Engineer: What surface does this minibinder cover on its target, a GreA/GreB C-terminal domain-containing protein from Rhodobacterales?

Target: MSNIRRPLETSVDTHGKTTQLPAKVPPFSGAISDQEHQQLQRHLRQCETGRRPSTPLITALLKRKIFGARVLDTVQVCDAVTGGSVVSYTIDGGPERSGLLVHRARPGVGGGVIPVSSVLGATLIGMRAGEEAPLLCEDGTTATLCVSHVSPAA

Starting binder: MSLSEEEARRELRRLAREYLRNLDEVFDRVVERYGLEDVKDEITSKREKAFLVVLKLEDYVMERARRNGISRLRREFIRVYSEEIRKFLR

Folding the sequences together gives this model.
């Protein structure tokens, strides 16, 4: 019996409270270290208290990573994107790009820096080489982000 | 997988269209699930709503795929939903 033949059951119902998204939170398909999990929680607290500017979209992305990720030892996630990683990636199969993820970005720093508290940075956290994710682009389209290489944090 | 790849892709596309056709209702469920009530009124763009809905659908699809050993559906799901979102936003 194929489970693909079953309809996607409770996650698509739009009627009242009798219908819910799946009973348990689906796992975010990645893992992060305890230290990174704490850093993301700090970012979220700053957004919620208004201590620094954020967009509502970044809040949603951070909550997905914080509440959905498996929290593992650093050794178990040394190949996953974290603050300090240099990441190579493509968007919709286009030219390869790269950047350094940072928890604190200074104004005026040139290209090659990806703030963790940005749409791209928050999307990248926890991804590994070969993984893909949806990315909201500046032109308003949703693209496929693909990570091609991750250099560990120094 | 026990379904053909074409059948699985067709089913994913049908689901994407259904969610996008009912975008505001599905988005309200996403707000409840992720605790986004404090920023809900600032997420008004069709683009942002569609994107957040796709992230939620990805989580659900991956849970079903993991239970069925069909891990490659994640890649196909992202491509299908990206195509449907582009059509929806035109």
């Amino acid at each position: 019996m194929s489970n693909i033949r079953r309809p996607l059951e409770t996650s698509v119902d739009t009627h009242g409270k009798t219908t819910q998204l799946p009973a348990k939170v689906p796992p975010f398909s990645g893992a992060i270290s305890d230290q990174e999990h704490q850093q993301l929680q700090r970012h979220l607290r700053q957004c919620e208290t208004g201590r620094r500017p954020s967009t509502p979209l970044i809040t949603a992305l951070l909550k997905r990573k914080i509440f959905g990720a498996r929290v593992l030892d650093t050794v178990q996630v040394c190949d996953a994107v974290t603050g300090g990683s240099v990441v190579s990636y493509t968007i919709d199969g286009g030219p390869e790009r790269s950047g350094l993820l940072v928890h604190r970005a200074r104004p005026g720093v040139g290209g090659g820096v990806i703030p963790v508290s940005s749409v791209l940075g928050a999307t990248l956290i926890g991804m590994r080489a070969g993984e893909e994710a949806p990315l909201l682009c500046e032109d308003g389209t949703t693209a496929t982000l693909c990570v091609s290489h991750v250099s560990p944090a120094a | 997988m026990s379904l053909s790849e074409e059948e699985a892709r067709r089913e994913l596309r049908r689901l994407a269209r259904e969610y996008l056709r009912n975008l505001d209702e599905v988005f309200d469920r996403v707000v409840e699930r992720y605790g986004l009530e404090d920023v809900k009124d600032e997420i008004t763009s069709k683009r942002e709503k569609a994107f957040l809905v796709v992230l939620k659908l990805e989580d659900y699809v991956m849970e079903r795929a993991r239970r069925n050993g069909i891990s490659r559906l994640r890649r196909e799901f992202i491509r299908v939903y990206s195509e449907e979102i582009r059509k929806f936003l035109r």

Analyst: Mainly a target helix, from Pro56 to Arg64, and neighbouring strands bearing Glu132, Pro134 and Leu136, which together form a hydrophobic patch with charged edges. All structures and outcomes here are computed predictions, not measurements.

Engineer: What comes of phenylalanine in place of Tyr34, in the binder's second helix?

Analyst: The tyrosine rests against target Arg64. Computed binding is essentially unchanged, so the starting design remains the baseline. The binder shifts, and the ring meets target Val25 instead, perhaps an even trade.

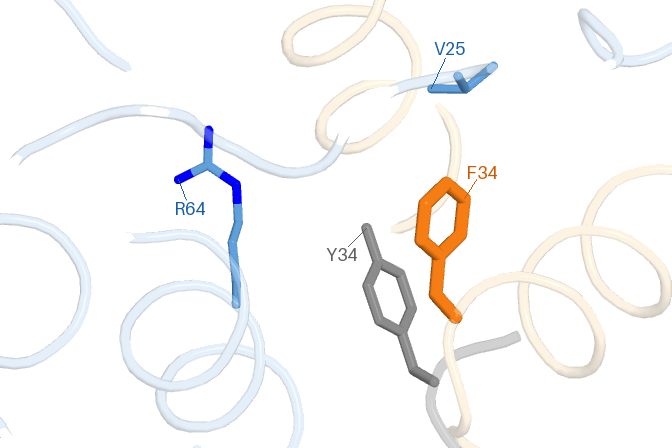
Phenylalanine (orange) in place of Tyr34 (gray), with target Val25 and Arg64 (blue). Only one of the repeated predictions is pictured each time, with dashes for its possible hydrogen bonds; the text follows the consensus of the predictions, so the two can differ.

Engineer: And histidine in place of Phe51, in the third helix?

Analyst: Phe51 nestles among target Leu57, Leu61, Pro134, Leu135, Leu136 and Thr142. The predicted loss is large. No reliable pose emerges, and histidine is probably too polar for this greasy pocket.

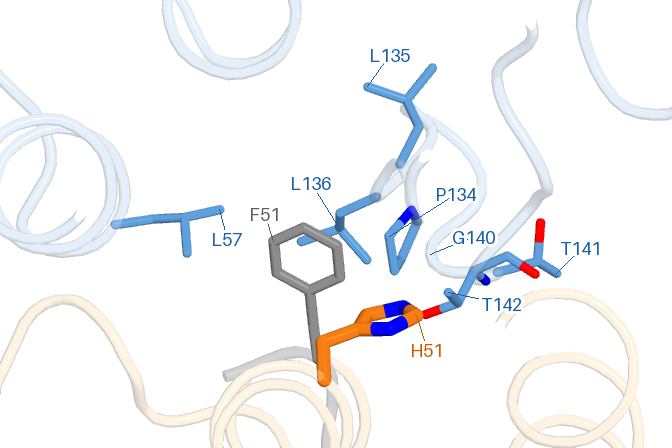
Histidine in place of Phe51, overlaid on the baseline pose, with target Leu57, Pro134 and Leu136.

Engineer: Glutamate in place of Phe51?

Analyst: Starting from the same pocket, computed binding goes down sharply. The binder's placement becomes uncertain, plausibly because burying a charge among leucines is costly.

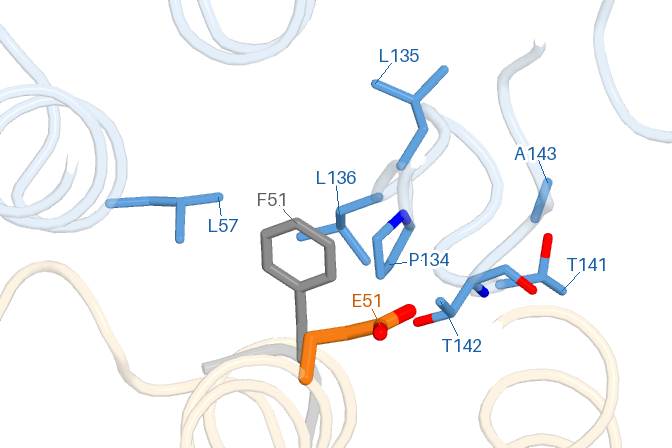
Glutamate in place of Phe51, overlaid near target Leu57, Pro134 and Leu136.

Engineer: What about tyrosine in place of the binder's Glu48?

Analyst: This third-helix glutamate only grazes target Leu57 and Leu136. The swap is predicted to weaken binding greatly. There is no dependable pose, and those faint contacts don't explain the loss.

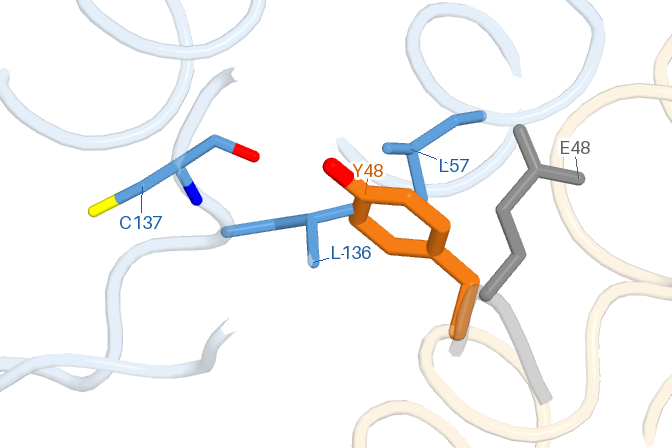
Tyrosine in place of Glu48, overlaid near target Leu57 and Leu136.

Engineer: Methionine in place of Arg74, in the fourth helix?

Analyst: Arg74 hydrogen-bonds to the backbone of target Glu132. The variant shows a large predicted loss and no settled pose. Methionine's side chain cannot donate that bond, which may be why.

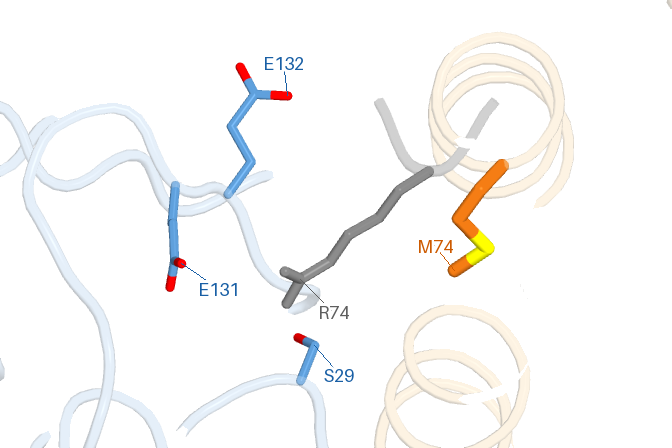
Methionine in place of Arg74, overlaid near target Glu131 and Glu132.

Engineer: How does glutamate in place of Leu55 fare?

Analyst: From the third helix, Leu55 touches target Arg64 and Pro134. Computed binding goes down steeply, leaving the new contacts uncertain. Despite the nearby arginine, the spot seems too sheltered for a carboxylate.

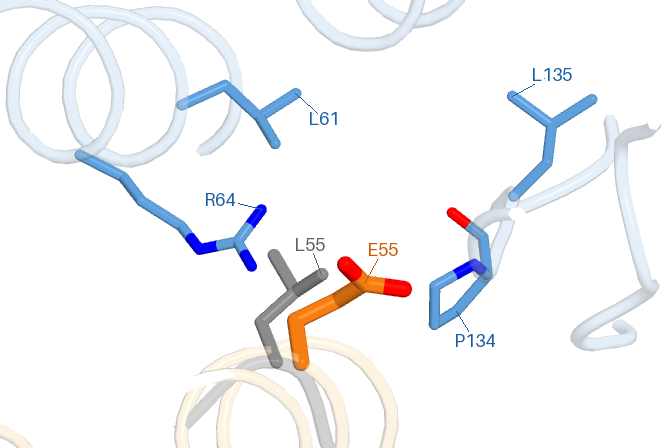
Glutamate in place of Leu55, overlaid near target Arg64 and Pro134.

Engineer: Phenylalanine in place of Leu52, on the same helix?

Analyst: Leu52 lies against target Leu57 and Ala60. This is a predicted loss, without a trustworthy pose. Both side chains are hydrophobic, so the ring's size or shape is the likely problem.

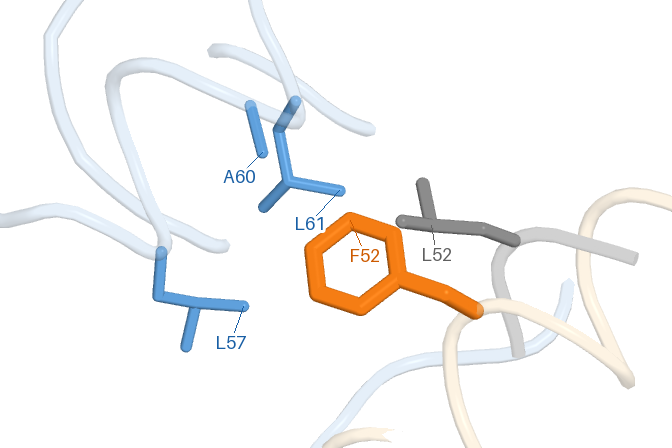
Phenylalanine in place of Leu52, with target Leu57, Ala60 and Leu61.

Engineer: And arginine in place of Tyr34?

Analyst: That removes the ring beside target Arg64, and is predicted to weaken binding severely. No clear pose results; repulsion between the two arginines may contribute.

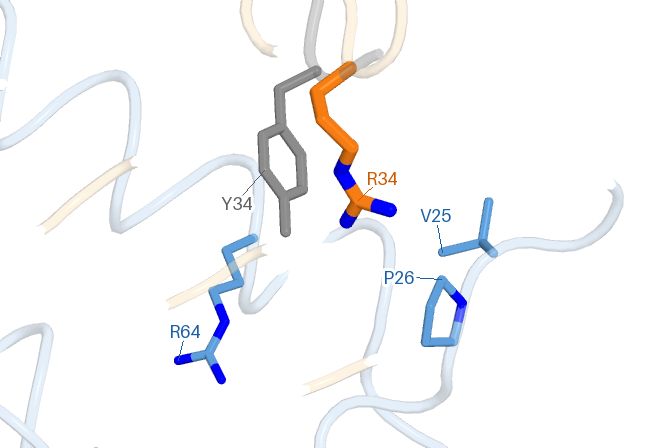
Arginine in place of Tyr34, overlaid near target Val25, Pro26 and Arg64.

Engineer: Methionine in place of Ile85?

Analyst: Ile85, in the fourth helix, just brushes target Thr142. Computed binding goes up, and this variant becomes the baseline. Methionine lightly reaches target Leu136, Gly140 and Thr142. As the pose adjusts, binder Arg47 meets target Leu136, while binder Leu55 leaves target Pro134. The benefit may come from this reseating more than from methionine's own contacts.

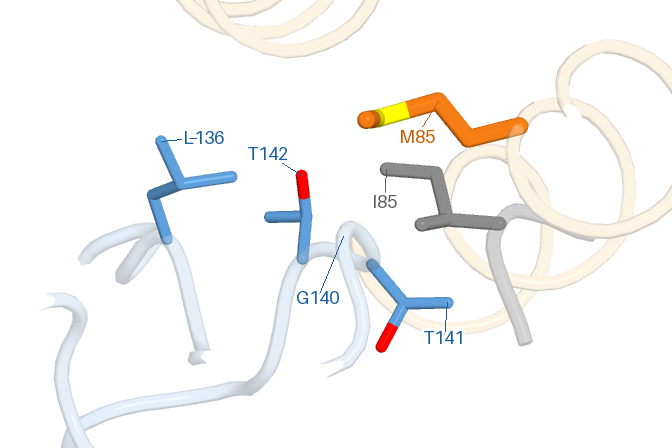
Methionine in place of Ile85, with target Leu136, Gly140 and Thr142.

Engineer: With Met85 present, what does phenylalanine in place of Tyr34 do?

Analyst: Tyr34 still leans on target Arg64. Here the swap brings a predicted loss. The ring keeps that contact in a shifted pose, and binder Leu55 regains target Pro134, so the contacts offer no explanation.

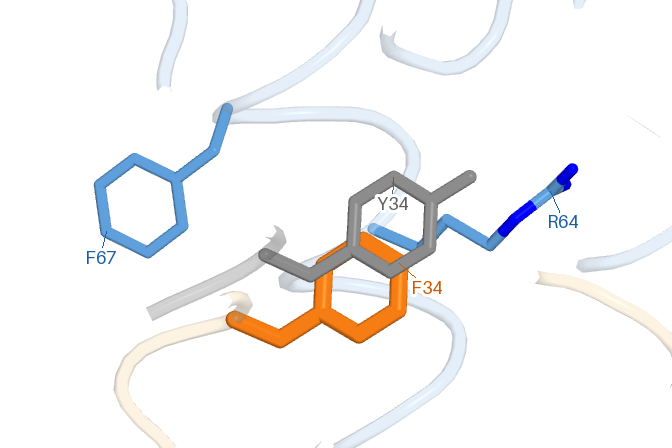
Phenylalanine in place of Tyr34, with target Arg64 and Phe67.

Engineer: Lysine in place of the binder's Glu48?

Analyst: In this baseline the glutamate sits against target Leu57. Computed binding goes down a long way, with no reliable placement. Since tyrosine also fares poorly, glutamate's charge or smaller size may matter.

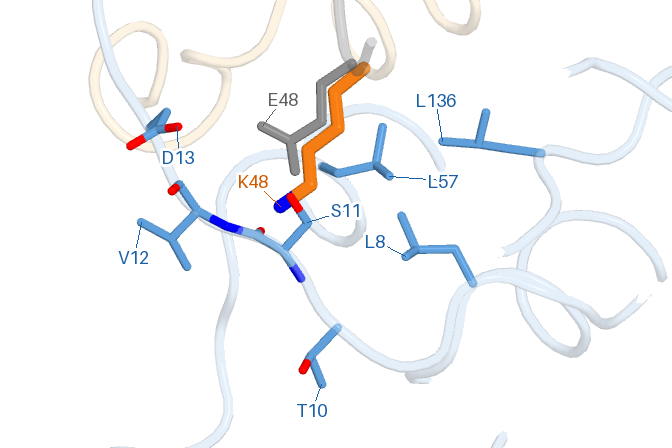
Lysine in place of Glu48, overlaid near target Asp13, Leu57 and Leu136.

Engineer: What about asparagine in place of Gly35?

Analyst: Gly35, in the loop after the second helix, makes a backbone hydrogen bond to target Lys63. The swap is predicted to strengthen binding and joins Met85 in the baseline. Asparagine keeps the bond and reaches target Phe67, probably covering surface that glycine cannot. The pose moves too: binder Met62 and Ile78 gain target Phe28 and Glu132 respectively, while binder Arg86 loses target Thr141.

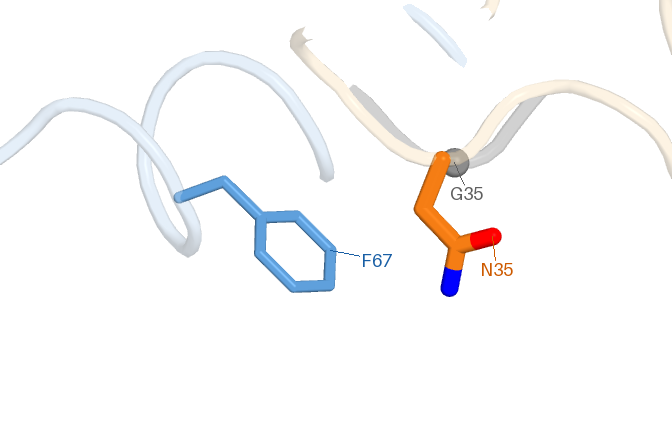
Asparagine in place of Gly35, with target Phe67 and the old binder overlaid on the new pose.

Engineer: And phenylalanine in place of Tyr34, now beside Asn35?

Analyst: The tyrosine's partner remains target Arg64. This time the predicted loss is large. The ring retains that partner, but the binder shifts, its Asn35 losing target Phe67 as its Phe51 picks up target Leu57. The hydroxyl may help position the loop, something the starting design apparently depends on less.

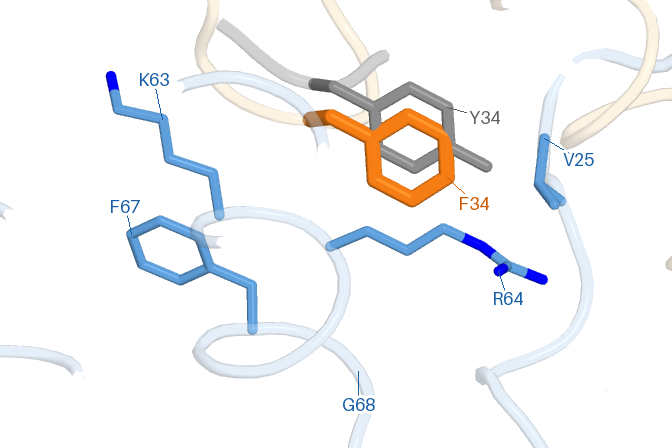
Phenylalanine in place of Tyr34, with target Lys63, Arg64 and Phe67.

Engineer: Aspartate in place of Tyr34?

Analyst: An acid replaces the ring against target Arg64. Computed binding goes down heavily, and the pose is unresolved. An opposite charge seems no substitute for tyrosine's reach and shape.

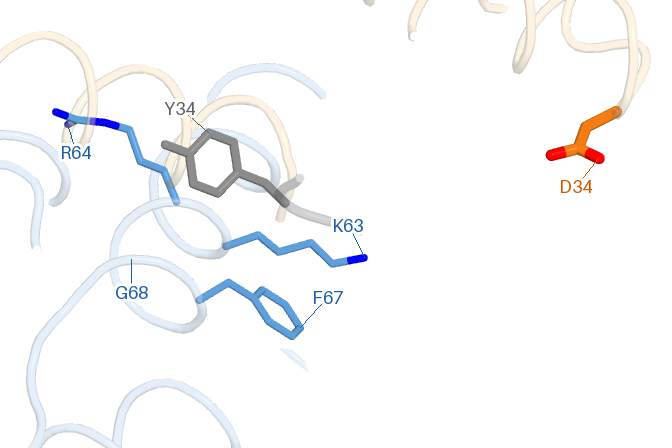
Aspartate in place of Tyr34, overlaid near target Lys63, Arg64 and Phe67.

Engineer: Tyrosine in place of Arg29, in the second helix?

Analyst: Arg29 has no consistent target partner. The swap is predicted to weaken binding. Tyrosine finds target Pro22, but the pose changes and binder Met62 loses target Phe28, so the new contact may come at the expense of overall fit.

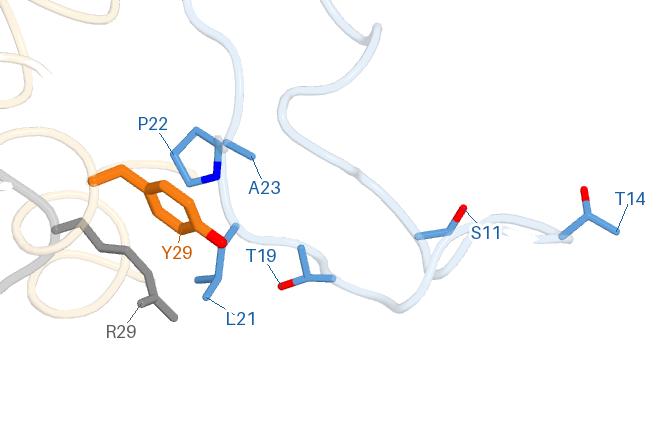
Tyrosine in place of Arg29, with target Leu21, Pro22 and Ala23.

Engineer: How about tryptophan in place of Leu36?

Analyst: This loop leucine fits against target Ala60 and Lys63. A large predicted loss follows. Tryptophan keeps both contacts and even hydrogen-bonds to that alanine's backbone, but the binder moves and its Ile78 leaves target Glu132. The bulky ring probably disturbs how the binder sits.

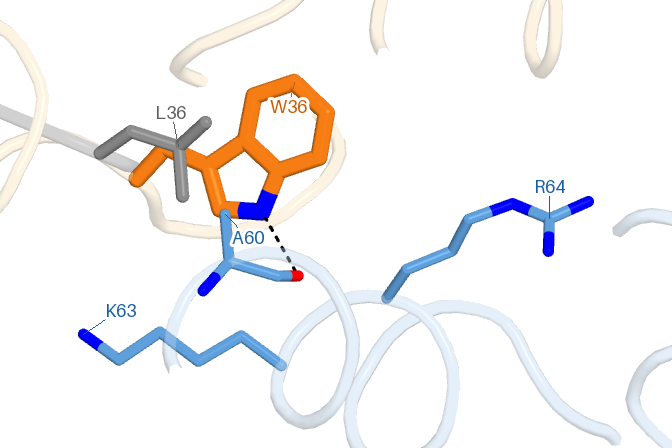
Tryptophan in place of Leu36, with target Ala60, Lys63 and Arg64.

Engineer: Tyrosine in place of Leu36?

Analyst: The same contacts with target Ala60 and Lys63 are involved. Computed binding goes down sharply, with no convincing pose. That again suggests too little room for an aromatic ring.

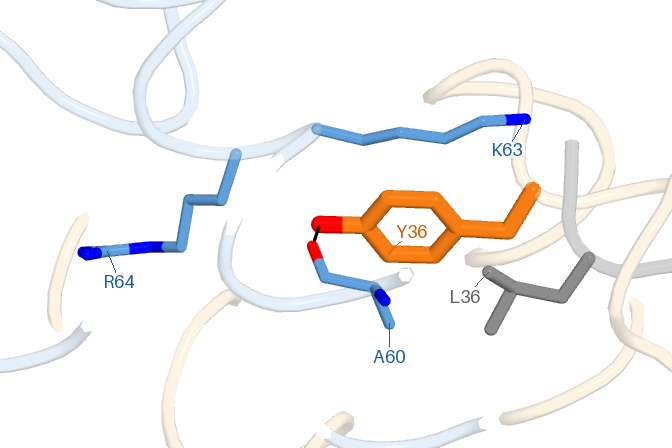
Tyrosine in place of Leu36, with target Ala60, Lys63 and Arg64.

Engineer: Methionine in place of Val54, in the third helix?

Analyst: In this baseline Val54 has no lasting contact with the target. The result is a predicted gain, and the swap is kept. In an adjusted pose, methionine lies against target Pro134 and Thr142, its longer, flexible chain probably spanning a gap that valine leaves.

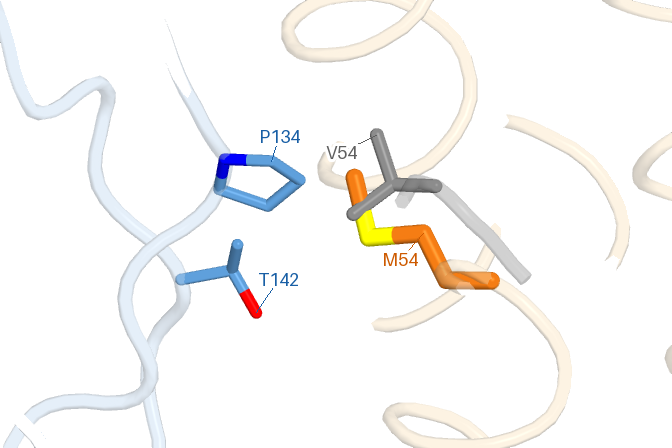
Methionine in place of Val54, with target Pro134 and Thr142.

Engineer: Which design comes out best?

Analyst: The one carrying Asn35, Met54 and Met85, whose predicted binding is far stronger than the starting design's.

Its sequence: MSLSEEEARRELRRLAREYLRNLDEVFDRVVERYNLEDVKDEITSKREKAFLVMLKLEDYVMERARRNGISRLRREFIRVYSEEMRKFLR

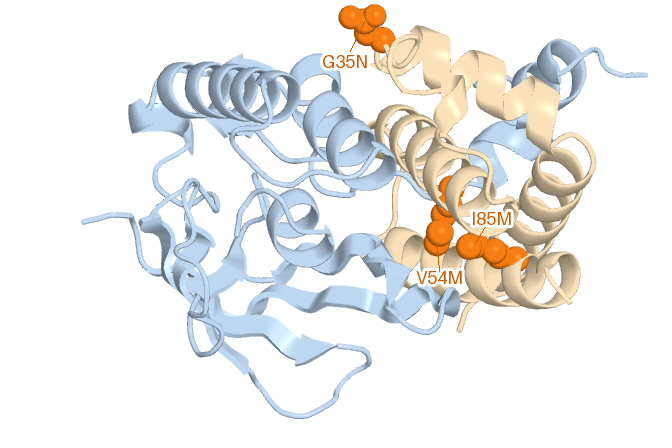
The final complex, with the target pale blue, the binder pale orange and the changed side chains as orange spheres.

Engineer: So what does this target want from a binder?

Analyst: The predictions favor a hydrophobic centre on the binder's third helix: Phe51 against target Pro134 through Leu136, flanked by leucines at 52 and 55. Flexible methionines at binder positions 54 and 85 suit the strand surface around target Thr142. Along the target helix, they favor binder Tyr34 with its hydroxyl, Asn35 reaching target Phe67, and a leucine-sized residue at 36.

Around that centre, the modelled salt bridges join binder Glu58 and Asp59 to target Arg64, binder Asp38 to target Lys63, and binder Arg75 to target Glu132, though no swap tests them. Binder Glu48 also looks worth keeping, as does Arg74, which ends up against target Phe28 and Glu132.

In the binder, the predictions disfavor polar or charged residues at 51 and 55, aromatic rings at 36 and 52, and either charge at 34. An added contact need not raise computed binding, and a swap that is harmless in one baseline can be costly in another.